# A nanobody against HypA, change by change

Our target is HypA from Nitrosospira multiformis, a hydrogenase maturation factor. The site we are looking at comprises a helix near its N terminus, a neighbouring strand near its C terminus, and the tail beyond.

Here is the target: MHEFSICQALITQVEQIAISHGALKVQSVKLRIGSLSGVELPLLEHAYPFASAGTLVEGSTLEIERAPLKVNCEACGLESEVKANLLTCRMCGSCLIRVVSGEELTLMSVELITT

And here is the starting nanobody: QVQLQESGGGLVQPGSSLRLSCAASGFTFDSYNMHWVRQAPGKGPEWVSIITDNGDRINYATSVKGRFSISRDNPSKTLYLQMNSLRPEDSAVYYCARGDRRTRIDMDDPDYFKYRGQGTQVTVSS

A model of the two together, with the target as the first chain:
């Protein structure tokens, strides 16, 4: 499953961070995910406990922050936030747009248990 | 004012042992986890070991596990690192560091090990 592989990569990264900071366990992990990242959130959340089992990350909370989908209009030059099903400039209606955010899958923070 | 002073470094041959000490003052030593961090020339800092405030949990970097032993003496406010079977790749400046009380690591935030001493040089060469 695509989302399981994403969880495995994430947990490897988080575990390296925890070890390098001398942590005993991970309490929570915060991700920022854009609507154009290609990730199905329910599948990701479902896979997370299975991927984290047996690691320092086991039992941690996965917190997800949604990233806004933003475009720059090539016709009028303005930036606007749009929906994935309506990729047009909100100011002039042009479909000549460039995506400037909303494609990310980014680790934002890790909360560690150190005592 | 937090003060940490490392000592015990030196020039030794491969396979030798050294014991590093770190004297702490200016804070409540027994309330903080303590770390050893090392930095070789031209490299970024490398975490070496942690010991919790009461000493009940200890962990090591994979590169030193089985060779190094961390300990602390809270009454004397002193942290130790026993280094056995030293290798040339262990050559670095060794710092003791006080763990921050914060539990959150933001990916855009500075290094967790802000509170450290001036370091002690360990050189392993034939």
């Amino acid at each position: 499953m695509h989302e399981f592989s994403i969880c495995q990569a994430l947990i490897t990264q988080v575990e390296q961070i925890a070890i390098s900071h001398g942590a005993l366990k991970v309490q929570s992990v915060k991700l920022r995910i854009g609507s154009l990242s290609g990730v199905e959130l329910p599948l990701l959340e479902h896979a997370y406990p299975f991927a984290s089992a047996g690691t320092l990350v086991e039992g941690s909370t996965l917190e997800i922050e949604r990233a806004p989908l933003k475009v720059n209009c090539e016709a009028c030059g303005l930036e606007s936030e749009v929906k994935a099903n309506l990729l047009t400039c909100r100011m002039c209606g042009s479909c000549l747009i460039r995506v400037v955010s909303g494609e990310e899958l980014t680790l934002m923070s890790v909360e560690l248990i150190t005592t | 004012q937090v003060q940490l002073q490392e000592s015990g470094g030196g020039l030794v041959q491969p396979g030798s042992s050294l014991r590093l000490s770190c004297a702490a003052s200016g804070f409540t030593f027994d309330s903080y986890n303590m770390h050893w961090v090392r930095q070789a020339p031209g490299k970024g800092p490398e975490w070496v070991s942690i010991i919790t405030d009461n000493g009940d949990r200890i962990n090591y970097a994979t590169s030193v596990k089985g060779r190094f032993s961390i300990s602390r003496d809270n009454p004397s406010k002193t942290l130790y690192l026993q280094m056995n079977s030293l290798r040339p790749e262990d050559s670095a400046v060794y710092y003791c560091a006080r763990g921050d009380r914060r539990t959150r690591i933001d990916m855009d935030d500075p290094d967790y090990f802000k509170y450290r001493g001036q370091g002690t040089q360990v050189t392993v060469s034939s």

Every structure and every effect on binding here is computed, not measured. Numbering runs sequentially along each chain, not by an antibody scheme, and residues are the binder's unless I assign them to the target. Each round alters the incumbent, our best design so far, and its changes carry forward only if they beat it.

## CDR3 and its supporting loops

Round 1 is N33T/I50S/M107F. Asn33 hydrogen-bonds to the backbone of target Thr114, and Ile50 touches target Gly22. Met107, in CDR3, lies against target Ile17, Leu107 and Met108, bonding backbone to backbone with the last. Predicted binding is weaker. With no reliable pose, we can only suspect that the rigid ring fits poorly.

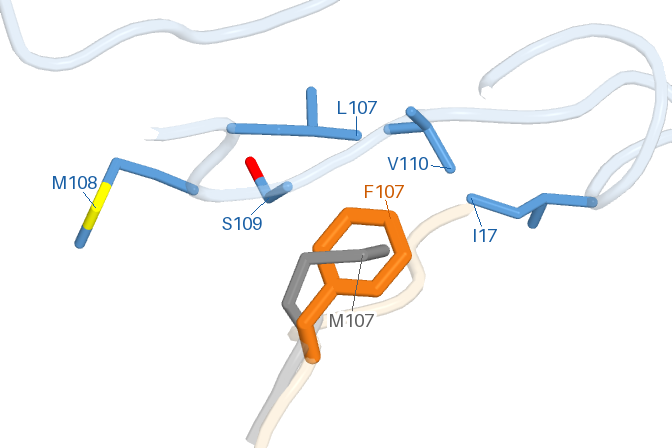
M107F beside target Ile17 and Leu107 to Val110, with the old side chain gray, the new one orange and target residues blue. Only one of the repeated predictions is pictured each time, with dashes for its possible hydrogen bonds; some don't hold up in repeat predictions, and the text doesn't count them.

Round 2, R57M/M107W, replaces that methionine along with Arg57, which rests on target Leu24. The result is weaker predicted binding and an uncertain placement. Tryptophan may be too bulky, though losing the arginine could also matter.

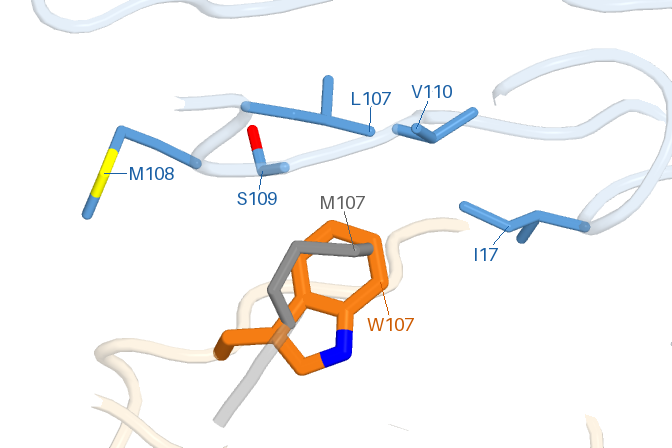
M107W with target Ile17 and Leu107 to Val110.

In round 3, S31D/T52S/D53K/M107I, only Met107 starts with steady contacts. Predicted binding hardly moves. Ile107 holds the target strand but loses target Ile17, while His35 bonds to the backbone of target Ser20 and Ile105 meets target Val110. Perhaps gains and losses cancel.

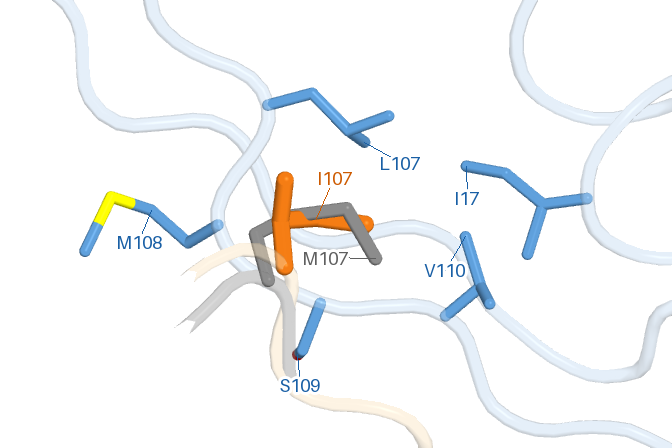
M107I near target Ile17, Leu107 and Met108.

Round 4 tries T103M/D106L/F113T. Thr103 shares a backbone hydrogen bond with target Leu112, Asp106 grazes target Met108 and Ser109, and Phe113 brushes target Ser20 and His21. Binding is predicted to weaken, and no dependable pose emerges to tell us why.

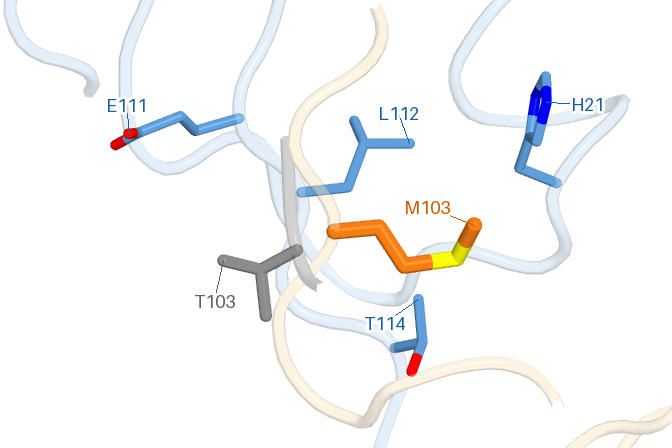
T103M among target His21, Glu111, Leu112 and Thr114.

Round 5, R104H/I105T/M107W, alters Met107 and nearby residues. Arg104 hydrogen-bonds to target Ser109 and forms a salt bridge with target Glu111. Ile105 nestles against target Ile17, His21 and Leu112, its backbone paired with target Val110. Predicted binding falls, with the pose unresolved. Giving up both charge and nonpolar surface is a plausible cost, as is the tryptophan.

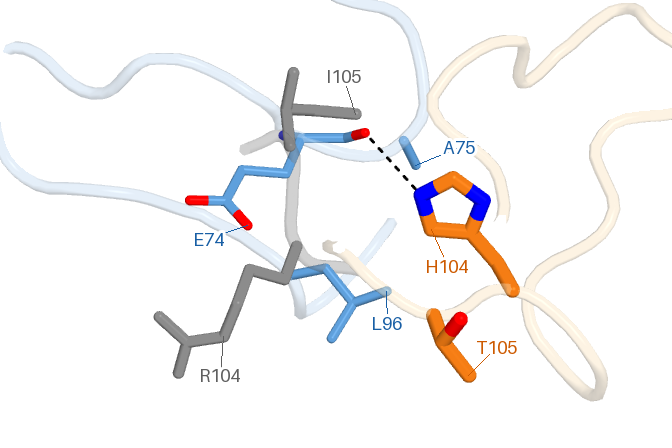
R104H/I105T near target Glu74, Ala75 and Leu96, with the old binder laid onto the new pose.

Round 6, D106E/M107I/Y112P, changes Asp106 and Met107 along the target strand, plus Tyr112, which leans on target His21. The model gives weaker binding and no trustworthy geometry. Proline might distort the loop, but its effect is not isolated.

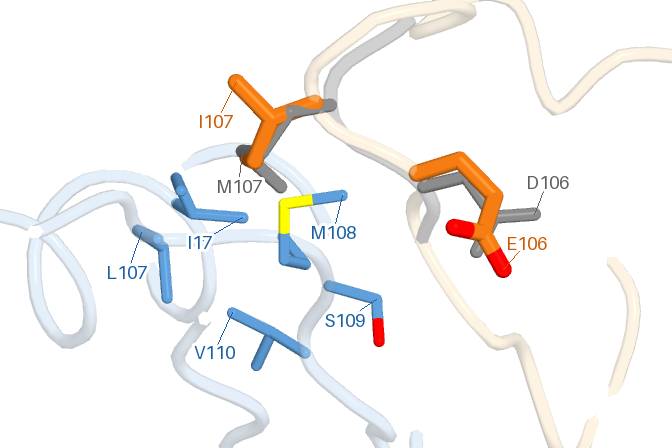
D106E/M107I beside target Ile17 and Leu107 to Val110.

## Around the helix end and along the strand

Round 7, I50E/R57I, replaces the CDR2 residues touching target Gly22 and Leu24. Predicted binding comes out weaker. The placement is unsure, so an unfavourable charge near the helix end is only a guess.

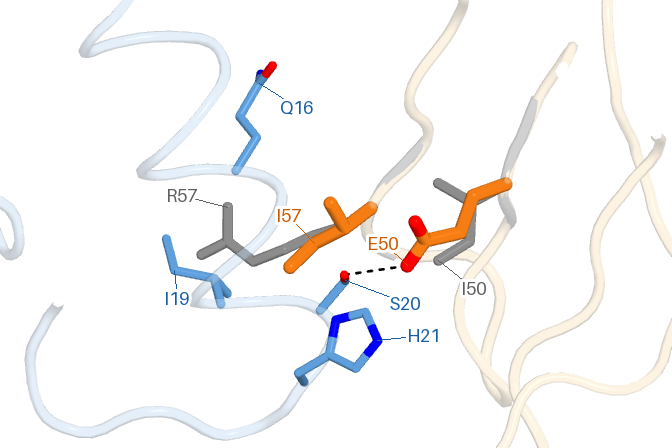
I50E/R57I near target Gln16, Ile19, Ser20 and His21, with the old binder overlaid on the new pose.

Round 8 is H35Q/R104V/D106T/Y112A. His35 skims target His21 and Tyr112 presses on it, while Arg104 bridges to target Glu111 and Asp106 grazes the strand. Predicted binding is about the same. Without a credible pose, we cannot explain that or call these side chains dispensable.

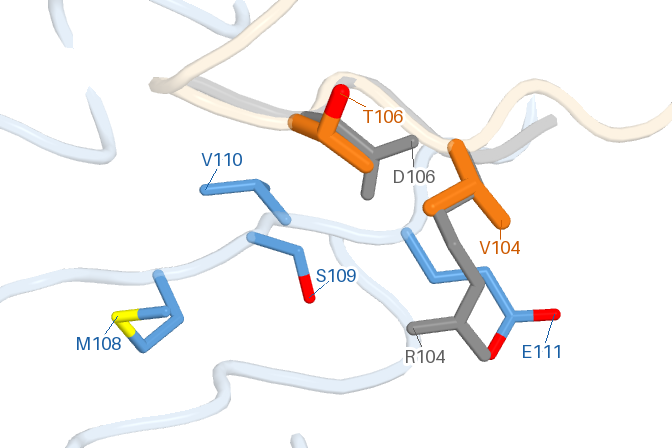
R104V/D106T along target Met108 to Glu111.

Round 9, S31D/T52D/D56A/M107L, swaps Met107, between the target's helix and strand, and three residues lacking steady contacts. We get weaker predicted binding. The complex is too uncertain to show which change is responsible.

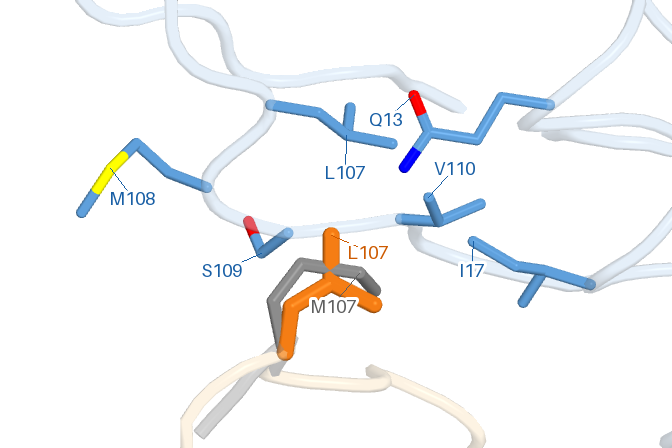
M107L with target Gln13, Ile17 and Leu107 to Val110.

Round 10, T103V/M107I, changes residues whose backbones pair with target Leu112 and Met108. Predicted binding is stronger, and this becomes the incumbent. Both pairings survive, and Val103 now also packs against target Leu112. Arg101 gains hydrogen bonding to target Thr114, and Arg102 reaches target Ile113. Branched nonpolar residues suit extended strands, so they may steady this one, though neither change is tested alone.

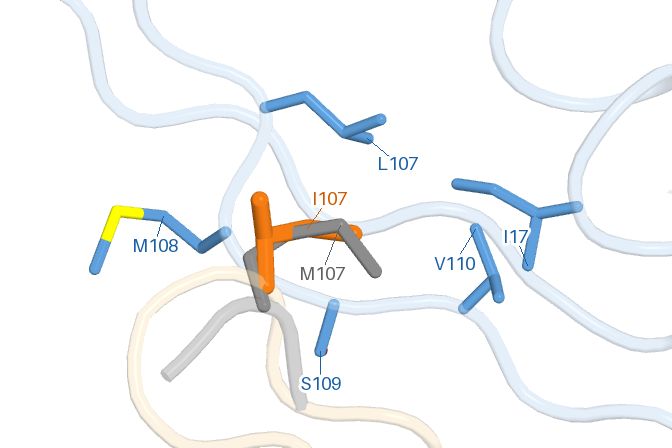
M107I against target Ile17 and Leu107 to Val110.

## CDR3 from its base to the target strand

Round 11 brings G99Q/I107L. Gly99 has no steady partner, and Ile107 contacts target Leu107 and Met108. Predicted binding stays level. Gln99 bonds to the backbone of target His21 and touches target Thr114, and the new leucine adds target Ile17 and Ser109. Trp47 leaves target Ser20, but the contacts do not really explain the tie.

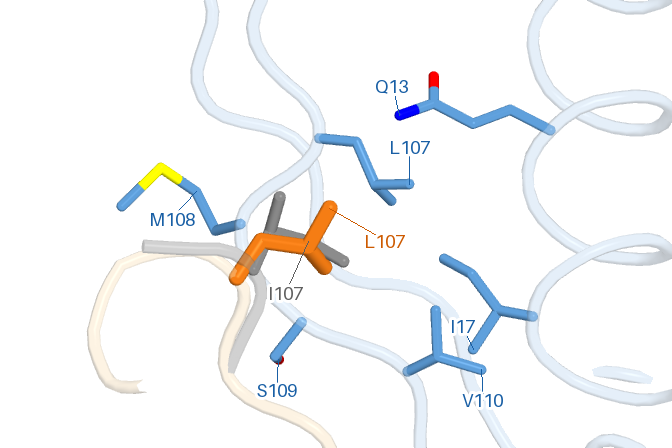
I107L near target Gln13, Ile17 and Leu107 to Val110.

Round 12 is I50L/R102I/I105E/D106H. In this incumbent, Ile50 touches target His21, Arg102 meets target Ile113, Ile105 covers target Ile17 and His21, and Asp106 skims the strand. Predicted binding weakens. Glu105 keeps its backbone bond and target Ile17 but loses target His21, while His106 settles on target Ser109. A carboxylate on nonpolar surface may cost more than the new contacts repay.

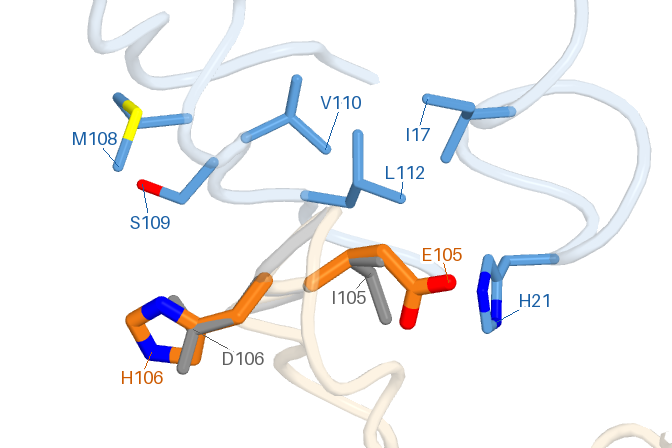
I105E/D106H among target Ile17, His21, Met108 to Val110 and Leu112.

Round 13, I50S/R104Q/I105L/I107V, replaces the isoleucines facing the target's helix and strand, plus Arg104, now only lightly touching target Ser109 to Glu111. Predicted binding is far weaker, with no settled pose. Reshaping several nonpolar contacts at once may spoil the fit.

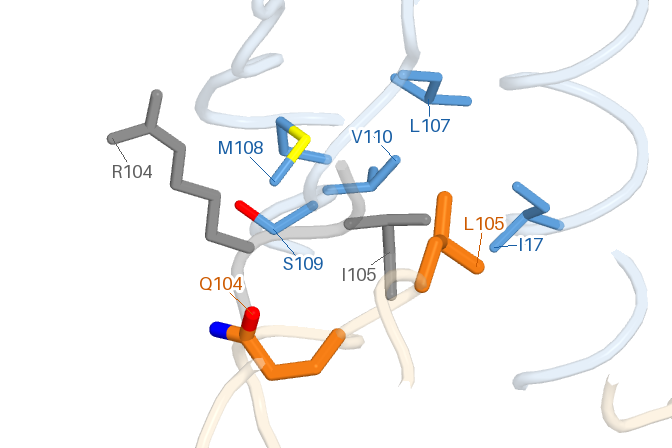
R104Q/I105L near target Ile17 and Leu107 to Val110, with the old binder superimposed on the new pose.

Round 14, I50T/R104Q/I105E, revisits Arg104 by the strand and the isoleucines on target His21. Predicted binding drops steeply, and the binder cannot be placed reliably. Glu105 is again a suspect, although this round also shares Gln104 and a polar position 50 with the previous one.

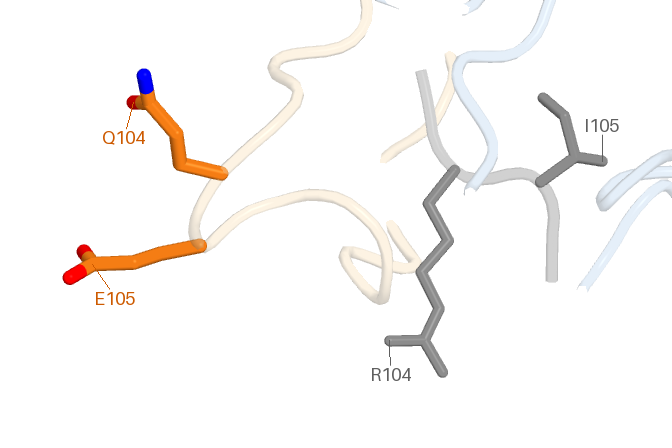
R104Q/I105E with the old binder laid onto the new pose and no target residue close enough to draw.

Round 15 combines G99Q/D106E/I107L. Gly99 lacks a steady contact, Asp106 grazes target Met108 and Ser109, and Ile107 sits on the strand. Predicted binding is far stronger, so all three changes carry forward. Gln99 bonds to the backbone of target His21 and touches target Thr114, and binder Leu107 reaches target Ile17 as Ile105 leaves it. Arg104 gains a hydrogen bond to target Ser28 and a salt bridge to target Glu111.

Notice that only D106E separates this design from round 11, so in this background the glutamate makes the difference. Yet it still scarcely meets the target. Its own contacts offer no explanation, and it may act through the loop's conformation.

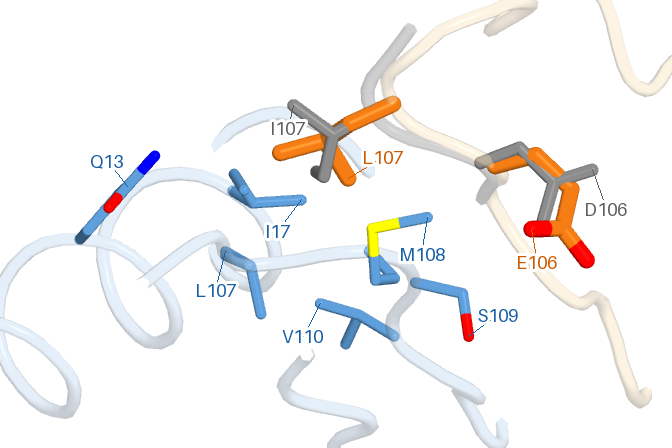
D106E/I107L beside target Gln13, Ile17 and Leu107 to Val110.

Round 16 tests R102Y/E106D/L107F. Arg102 now has a salt bridge to target Glu111 and lies against target Ile113. Glu106 brushes the strand, and binder Leu107 contacts target Ile17, Leu107 and Met108. Much weaker predicted binding follows, without a firm pose. Undoing the glutamate probably hurts, and the aromatic rings may add to the cost.

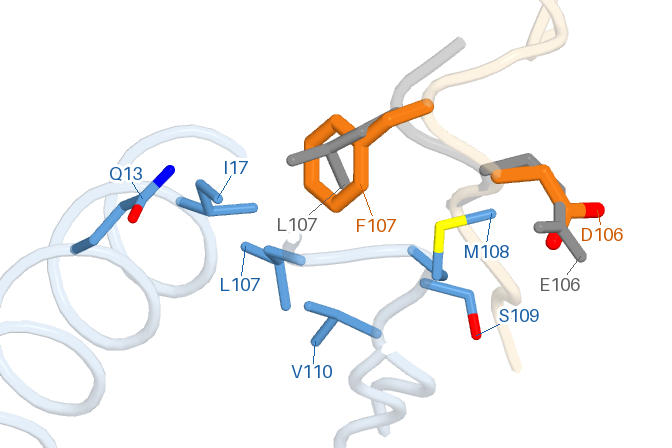
E106D/L107F with target Gln13, Ile17 and Leu107 to Val110.

Round 17 is N33Q/I58A/R102H/D111L. Asn33 now bonds to the backbone of target Gly22, Arg102 pairs with target Glu111, and Ile58 and Asp111 have no steady contacts. Predicted binding strengthens, and the changes are kept. Gln33 bonds to the backbones of target Gly22 and Thr114, while His102 hydrogen-bonds to target Glu111 and stays on target Ile113. Ile105 regains target Ile17, though Gln99 loses its bond to target His21 and Val103 its packing against target Leu112. The longer reach of Gln33 may help, but the credit belongs to the set.

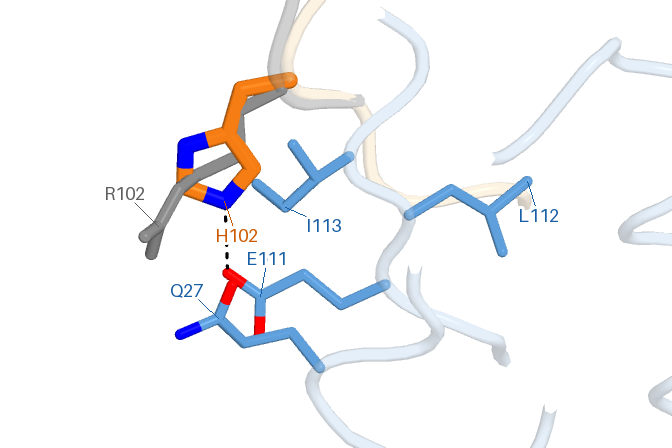
R102H among target Gln27, Glu111, Leu112 and Ile113.

## The whole interface

The round 17 design is the best overall, carrying N33Q/I58A/G99Q/R102H/T103V/D106E/M107L/D111L. Its predicted binding is far stronger than the starting nanobody's, with moderate confidence in the modelled interface.

Here is its sequence: QVQLQESGGGLVQPGSSLRLSCAASGFTFDSYQMHWVRQAPGKGPEWVSIITDNGDRANYATSVKGRFSISRDNPSKTLYLQMNSLRPEDSAVYYCARQDRHVRIELDDPLYFKYRGQGTQVTVSS

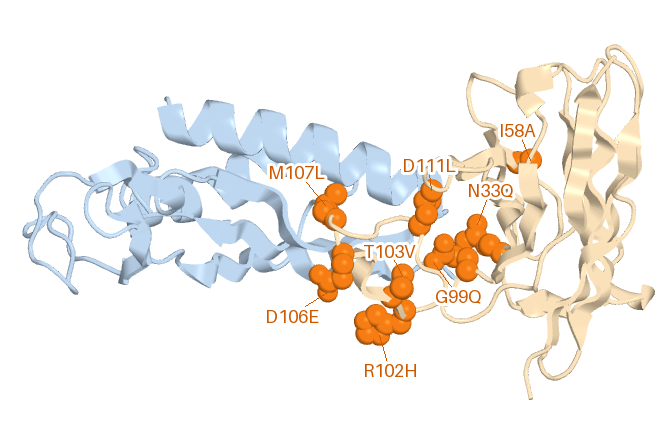
The final complex, with the target pale blue, the binder pale orange and side chains that differ from the start as orange spheres.

So what does HypA want? The predictions favor an extended CDR3 whose backbone at 101, 103, 105 and 107 pairs with target Thr114, Leu112, Val110 and Met108. Along it they favor modest aliphatic side chains: valine at 103, and isoleucine at 105 and leucine at 107 against target Ile17.

Between those, they favor a hydrogen-bond donor at 102 for target Glu111, arginine at 104 for target Glu63 and Glu111, and glutamate over aspartate at 106, at least alongside Gln99 and binder Leu107. Glutamines at 33 and 99 span the target's helix end and tail, while Ile50 rests on target His21.

The predictions discourage aromatic rings at 107, polar or charged residues at 105, and replacing Ile50. Each of those changes comes with others, so take them as warnings rather than rules.